Client: A tryptophan near the start of the target's chain stands out at this site, beside a tyrosine and several histidines. The target is a DinB family protein from Pedobacter frigiditerrae: MNPPQTQEYPEWGKTYIKLVEGDVIELLTQQASDFPNFINNLIEKGDYAYAPGKWTIKELIGHIIDTERILVYRLLCIARGEKAALPGFEEDDYVASAHFKDRSLFSFSEEFALMRKSNMYFINSLNEAELSNVGNANGKDMTARSLVFVLAGHILHHVNVIKERYL

The starting binder is a nanobody: QVQLQESGGGLVQPGGSLRLSCAASGSISKIRSTGWYRQDPGKGRELVALITKDGGLGYAGSVKGRFTISRDNAKNTVYLEMSSLKPEDTAVYYCNAEVKFGDFGDPDFWGQGTQVTVSS

Predicted structure:
């Protein structure tokens, strides 16, 4: 799958898409194992935050899982030709109401592995025409292709954040 | 879009002091936090200090008690006051702004970096 052109996504998408190197499908598949292993190696750091007002590691991982669900929903709608504007979400509000502190790191790692494996069947079913479909989410136009790349890049981004700021 | 401009780096003797400045321009109302990171060649960046929009402070353990981060909202500038400098503090120091654009976002904006050299 070729990377999206810059006109295929909004400015915020660049943060994630620029991190994706090589074959995105291989990367997404490998993340189903690599990210759960990364989570499980965060031993006893789940409640750590590096500054007041920042998420704990559990809250950040919970955000990643929430975001996968929302982005795959957008990908589904856009790939199916949905013309209606899709809603946004306030990530801070979702984290605040989700009770992520009450879950174990192992529970999160198992959930992500299962969720990504399921999503790969859908992603692998998409043809070039579906990948080129344009939809609207939170007032921004983007292609299904760009969302596939954002899924991979969002994981890479937050792994870097954990390494740079929490470890 | 946020643009960051660092200044104040240089060469200093051990035990000396420097003040780094990070002037922000553009969509500055969207900034959630501003921080200083440092990087040795061939290594990843590490957090040194940050200040949140609400005034929360974070410091790396290696600099706590020696470095102070502050903000001048009138000038849209964040400062890092570095004292009791050690050779281990030698690095390129980068200003970073974490901003919120759209319905989720952690886009970071980085300055070009400023060299701090503590020569023994």
């Amino acid at each position: 799958m070729n990377p999206p052109q810059t006109q295929e996504y909004p400015e915020w998408g660049k943060t994630y898409i620029k991190l994706v190197e090589g074959d995105v499908i291989e990367l997404l598949t490998q993340q189903a194992s690599d990210f759960p292993n990364f989570i499980n190696n965060l031993i006893e750091k789940g409640d750590y935050a590096y500054a007041p007002g920042k998420w704990t590691i559990k809250e950040l991982i919970g955000h990643i899982i929430d975001t996968e669900r929302i982005l795959v929903y957008r990908l589904l709608c856009i790939a199916r030709g949905e013309k209606a504007a899709l809603p946004g979400f306030e990530e801070d509000d979702y984290v605040a109401s989700a009770h992520f502190k009450d879950r174990s790191l192992f529970s999160f790692s198992e959930e992500f592995a299962l969720m990504r494996k399921s999503n790969m069947y859908f992603i692998n079913s998409l043809n070039e025409a579906e990948l080129s479909n344009v939809g609207n989410a939170n007032g921004k136009d983007m292609t299904a292709r760009s969302l596939v790349f954002v899924l991979a890049g969002h994981i890479l981004h937050h792994v870097n954040v954990i390494k740079e700021r929490y470890l | 879009q946020v643009q960051l401009q660092e200044s104040g780096g240089g060469l200093v003797q051990p035990g000396g002091s420097l003040r780094l400045s990070c002037a922000a321009s553009g969509s500055i109302s969207k900034i959630r936090s501003t921080g200083w990171y440092r990087q040795d060649p061939g290594k990843g960046r590490e957090l040194v200090a940050l200040i949140t929009k609400d005034g929360g402070l974070g410091y790396a353990g290696s600099v706590k008690g020696r470095f102070t981060i502050s903000r001048d909202n009138a000038k849209n500038t964040v400062y890092l006051e570095m004292s009791s400098l050690k050779p281990e503090d030698t690095a390129v120091y980068y200003c970073n702004a974490e901003v919120k654009f759209g319905d989720f976002g952690d886009p970071d904006f980085w300055g070009q970096g400023t060299q701090v050299t503590v020569s023994s």

Consultant: That tryptophan is W12, numbering sequentially along each chain rather than by an antibody scheme. All structures and binding effects here are computed, not measured. Each candidate is built on and compared with the incumbent, the best design so far. Replacements are always in the nanobody.

Client: What does L57F do? This CDR2 leucine only grazes target P52.

Consultant: It gives a predicted loss. No reliable pose emerges, and so faint a contact hardly explains why.

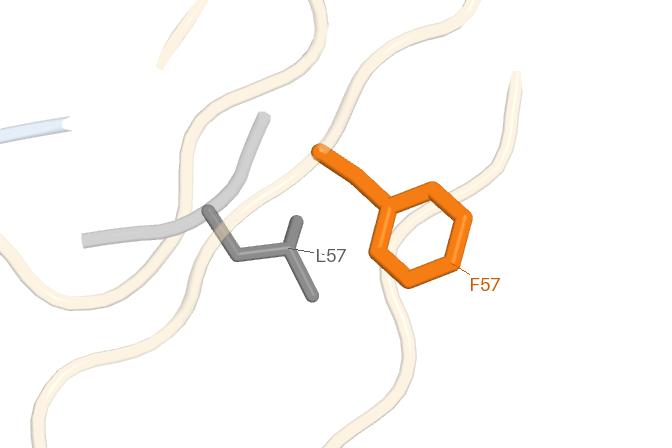
L57F, with no target residue near enough to draw; close-ups show old side chains gray, new ones orange and target residues blue. In every panel, a dashed line is a polar contact in that particular model; the text counts only contacts that most of the models share.

Client: And G56F+E98Y? G56 has no steady contact, while E98 in CDR3 forms a salt bridge with target K54.

Consultant: The predicted loss is large, and the pose uncertain. Tyrosine cannot keep that charge pair, though crowding at the former glycine could also contribute.

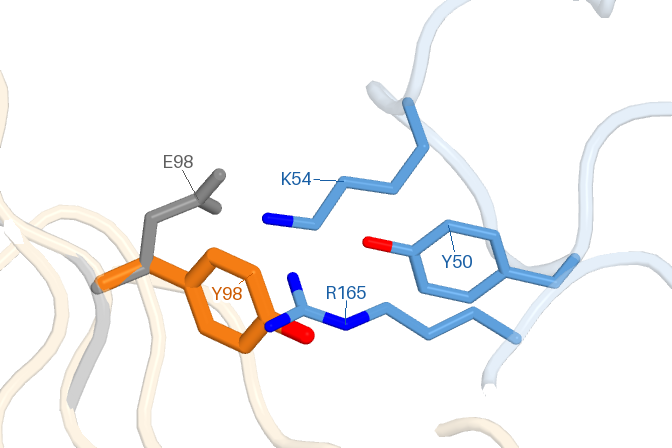
E98Y laid onto the earlier design's pose, with target Y50, K54 and R165.

Client: How about L50M+G102W? L50 in CDR2 rests against target K54, and G102 in CDR3 brushes target N138.

Consultant: A predicted loss, with no dependable pose. Tryptophan may be too bulky there, but either replacement could be responsible.

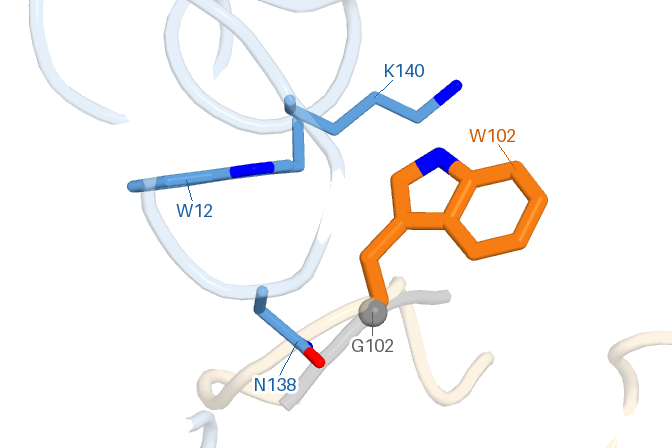
G102W with target W12, N138 and K140.

Client: N96, at the base of CDR3, lies just within reach of target R165. What about N96D?

Consultant: That comes out as a predicted loss. An acid near arginine sounds attractive, but no trustworthy pose supports a salt bridge.

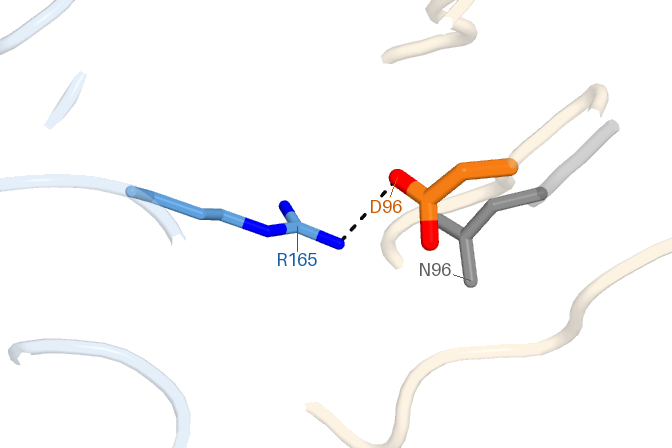
N96D with target R165.

Client: Take L50M+D106N. L50 leans on target K54, and D106 in CDR3 sits near the like charge of target E91.

Consultant: The pair brings a predicted loss and an unresolved pose. Both candidates containing L50M lose, which casts suspicion on methionine without isolating it.

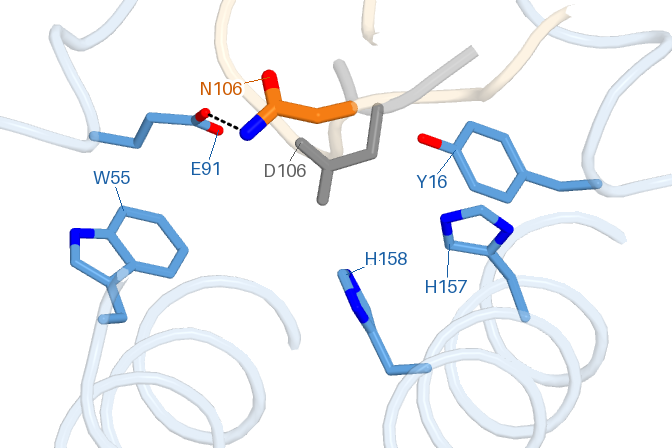
D106N with target Y16, W55, E91, H157 and H158.

Client: What if L50E puts an acid where leucine meets target K54?

Consultant: The result is a predicted loss, without a credible pose. Leucine's compact, nonpolar shape may matter more than a possible charge pair.

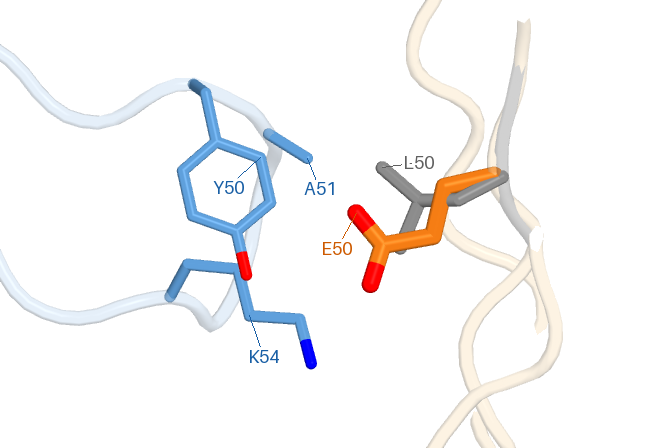
L50E laid onto the earlier design's pose, with target Y50, A51 and K54.

Client: And D106F, replacing the aspartate near target E91?

Consultant: Essentially no predicted change, so the incumbent stays. The phenylalanine lies against target W55 and E91, its backbone hydrogen-bonds to H157, and the nanobody's Q1 reaches target E11. Extra contacts need not improve a design.

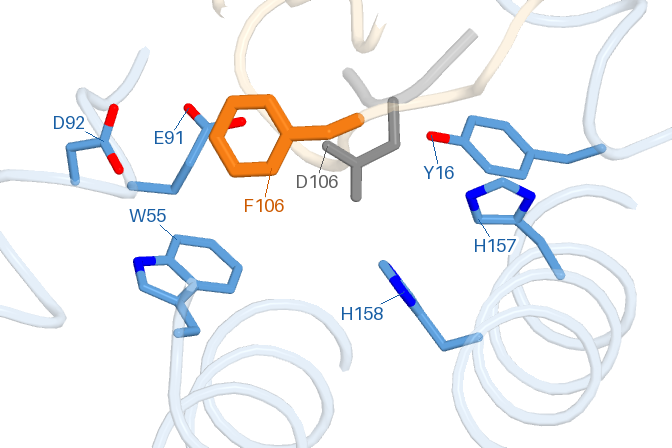
D106F with target Y16, W55, E91, D92, H157 and H158.

Client: S33 in CDR1 hydrogen-bonds to target K54. How does S33N fare?

Consultant: It shows a predicted loss, and its placement is unreliable. Asparagine can also accept a hydrogen bond, but perhaps needs more room.

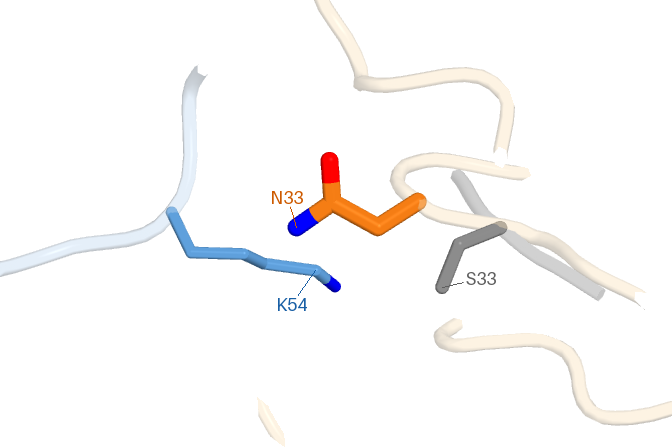
S33N with target K54.

Client: Would L50Y suit the spot where leucine touches target K54?

Consultant: The calculations give a predicted loss and no settled pose. As with glutamate, leucine's fit may be hard to reproduce.

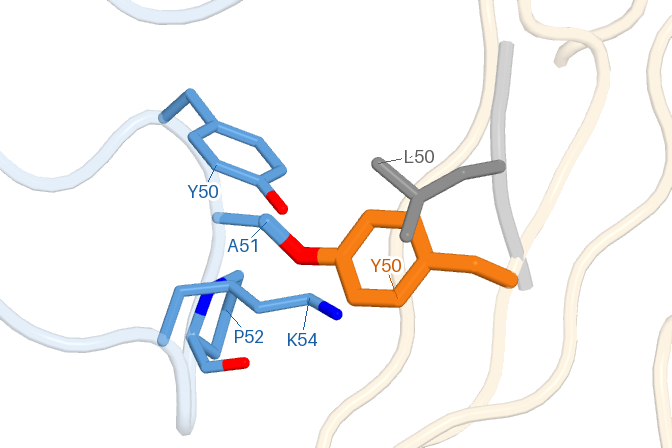
L50Y with target Y50, A51, P52 and K54.

Client: Consider G102N+P107I in CDR3. The glycine skims target N138, and the proline skims target T15.

Consultant: A large predicted gain makes this the incumbent. I107 now packs against target W12, while N102 lightly meets F89, E90 and N138. The nanobody's D103 stops packing against target G88. Covering the tryptophan with a nonpolar side chain may help, but both replacements also alter backbone flexibility, so neither earns sole credit.

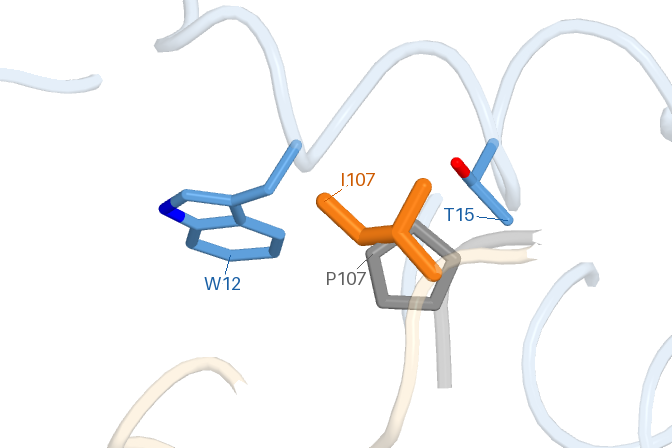
P107I with target W12 and T15.

Client: What about D54E in CDR2, where the aspartate has no lasting target contact?

Consultant: It yields a predicted gain and joins the incumbent. The glutamate has no lasting contact either, so the interface offers no explanation.

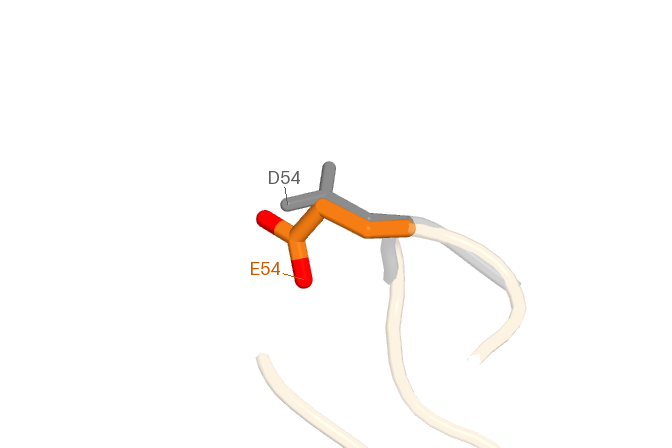
D54E, with no target residue near enough to draw.

Client: Now K100L+F101K in CDR3. K100 forms salt bridges with target E90, E91 and D92, and F101 lies against target W12.

Consultant: There is a large predicted loss. Neither new residue holds a contact, I107 leaves target W12, and D106 no longer sits near target E91. Swapping charged and nonpolar character probably mismatches both the acidic patch and the aromatic surface, though their shares cannot be separated.

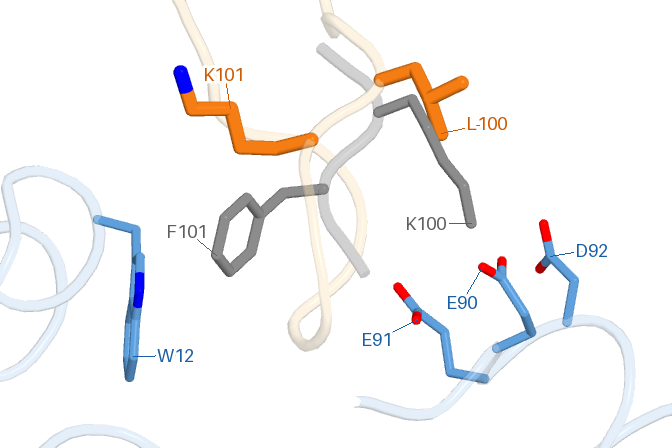
K100L+F101K with target W12, E90, E91 and D92.

Client: And L50Y+K100H? In the incumbent, L50 touches the target's Y50 and K54, and K100 pairs with those three acids.

Consultant: Here the predicted loss is large, with no convincing pose. L50Y alone already loses in the earlier background, and histidine, shorter and mostly uncharged, probably substitutes poorly for lysine.

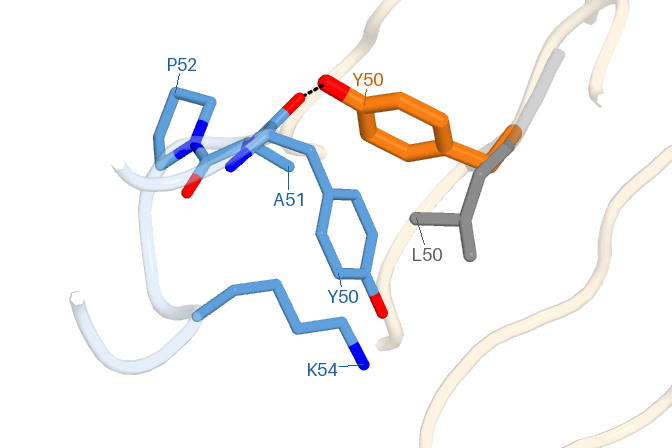
Nanobody L50Y with the target's Y50, A51, P52 and K54.

Client: What does S33Y make of the serine's hydrogen bond to target K54?

Consultant: It produces a large predicted loss. Tyrosine packs against K54 and hydrogen-bonds to the target's G53 backbone, but two framework contacts disappear: Y37 with target R165, and L47's backbone bond with target E164. The ring may push the nanobody out of position.

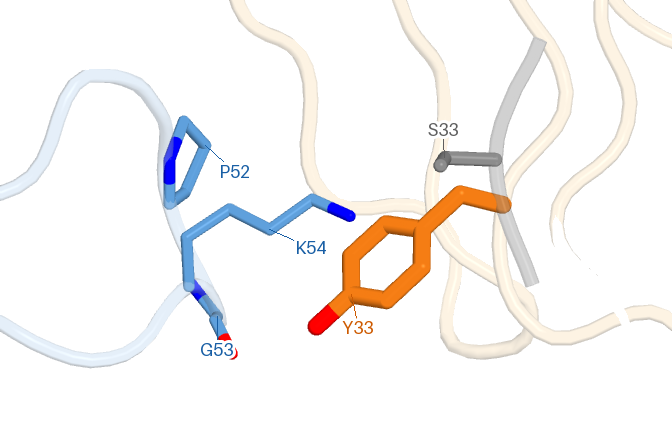
S33Y with target P52, G53 and K54.

Client: And S33E, offering target K54 a charge in place of the serine's hydroxyl?

Consultant: The predicted loss is again large, and the pose doubtful. Asparagine, tyrosine and glutamate all exceed serine in size, suggesting that space is limiting.

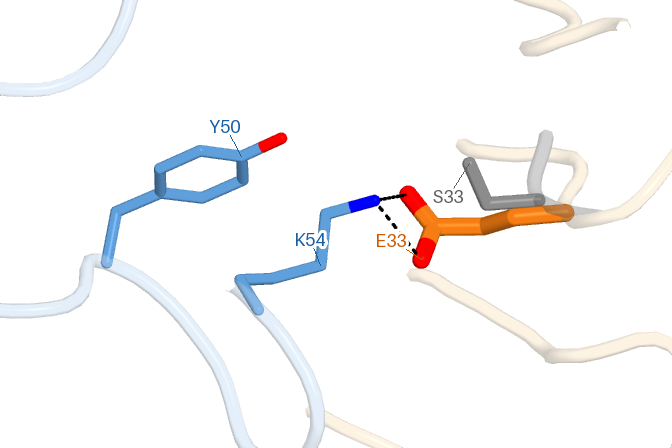
S33E with target Y50 and K54.

Client: How about G58R+D103T? G58 in CDR2 grazes target Y50 and A51. D103 in CDR3 forms a salt bridge with target R74, hydrogen-bonds to F89, E91 and N138, and in this incumbent's model touches G88 again.

Consultant: Together they cause a large predicted loss, leaving no reliable pose. Losing the aspartate's network is a plausible cause, but the bulky arginine could contribute.

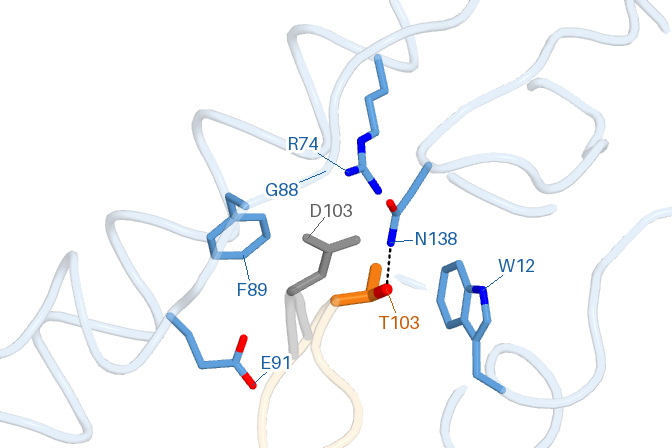
D103T with target W12, R74, G88, F89, E91 and N138.

Client: What happens with F104L? This CDR3 phenylalanine nestles among target W12, Y16, T67, L71, V150 and H154, with backbone hydrogen bonds to Y16 and H63.

Consultant: It delivers a predicted gain and becomes the incumbent. Leucine keeps the packing against target W12, Y16 and L71, and its backbone bonds to H63 and H154. The nanobody's G105 loses its backbone bond to target E91, and I107 leaves W12. Despite fewer contacts, the smaller side chain may let the loop sit more comfortably.

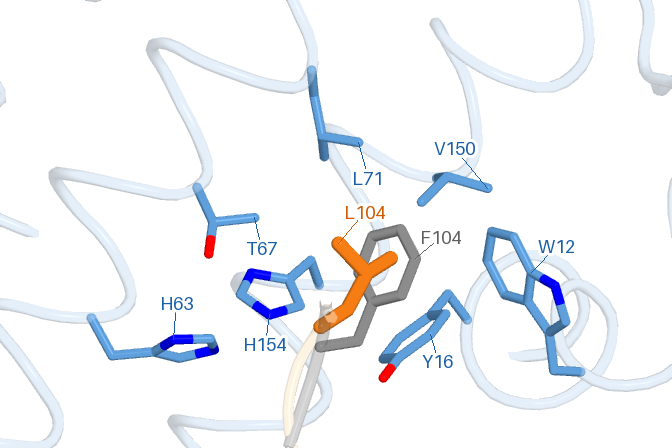
F104L with target W12, Y16, H63, T67, L71, V150 and H154.

Client: Which design is best overall?

Consultant: The one carrying D54E+G102N+F104L+P107I, a large predicted gain over the start, with a confidently modelled interface: QVQLQESGGGLVQPGGSLRLSCAASGSISKIRSTGWYRQDPGKGRELVALITKEGGLGYAGSVKGRFTISRDNAKNTVYLEMSSLKPEDTAVYYCNAEVKFNDLGDIDFWGQGTQVTVSS

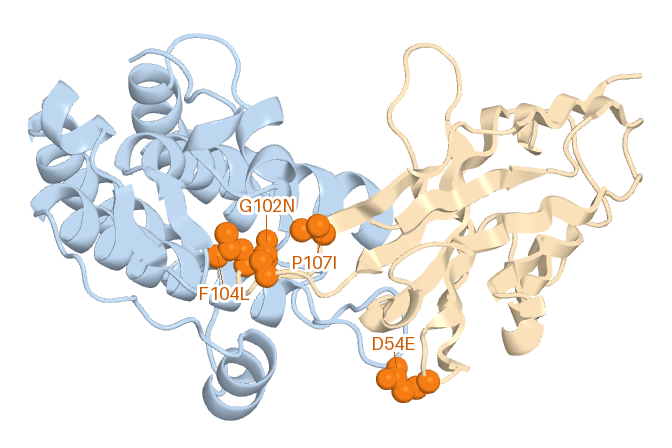
The final complex, target pale blue and nanobody pale orange, with side chains that differ from the start as orange spheres.

Client: So what does this target want from a binder?

Consultant: The predictions favor a nonpolar CDR3 residue at 104, leucine over phenylalanine, against target W12, Y16 and L71. In the final model, F101 and N102 also cover W12, and I107 meets target T15. N102 and I107 are supported only as a pair, and the preference for E54 remains unexplained.

Around that core, the models favor complementary charges: D103 with target R74, K100 and R32 with the E90–D92 patch, E98 with K54 and R165, and D108 with R165. Framework Y37 and L47 also hold target R165. These roles rest on modelled contacts or combined replacements, not isolated tests.

Near target Y50 and K54, the predictions favor a small serine at 33 and leucine at 50. They argue against enlarging residue 33, putting glutamate or tyrosine at 50, introducing L57F or N96D, and trading established salt bridges for uncharged side chains.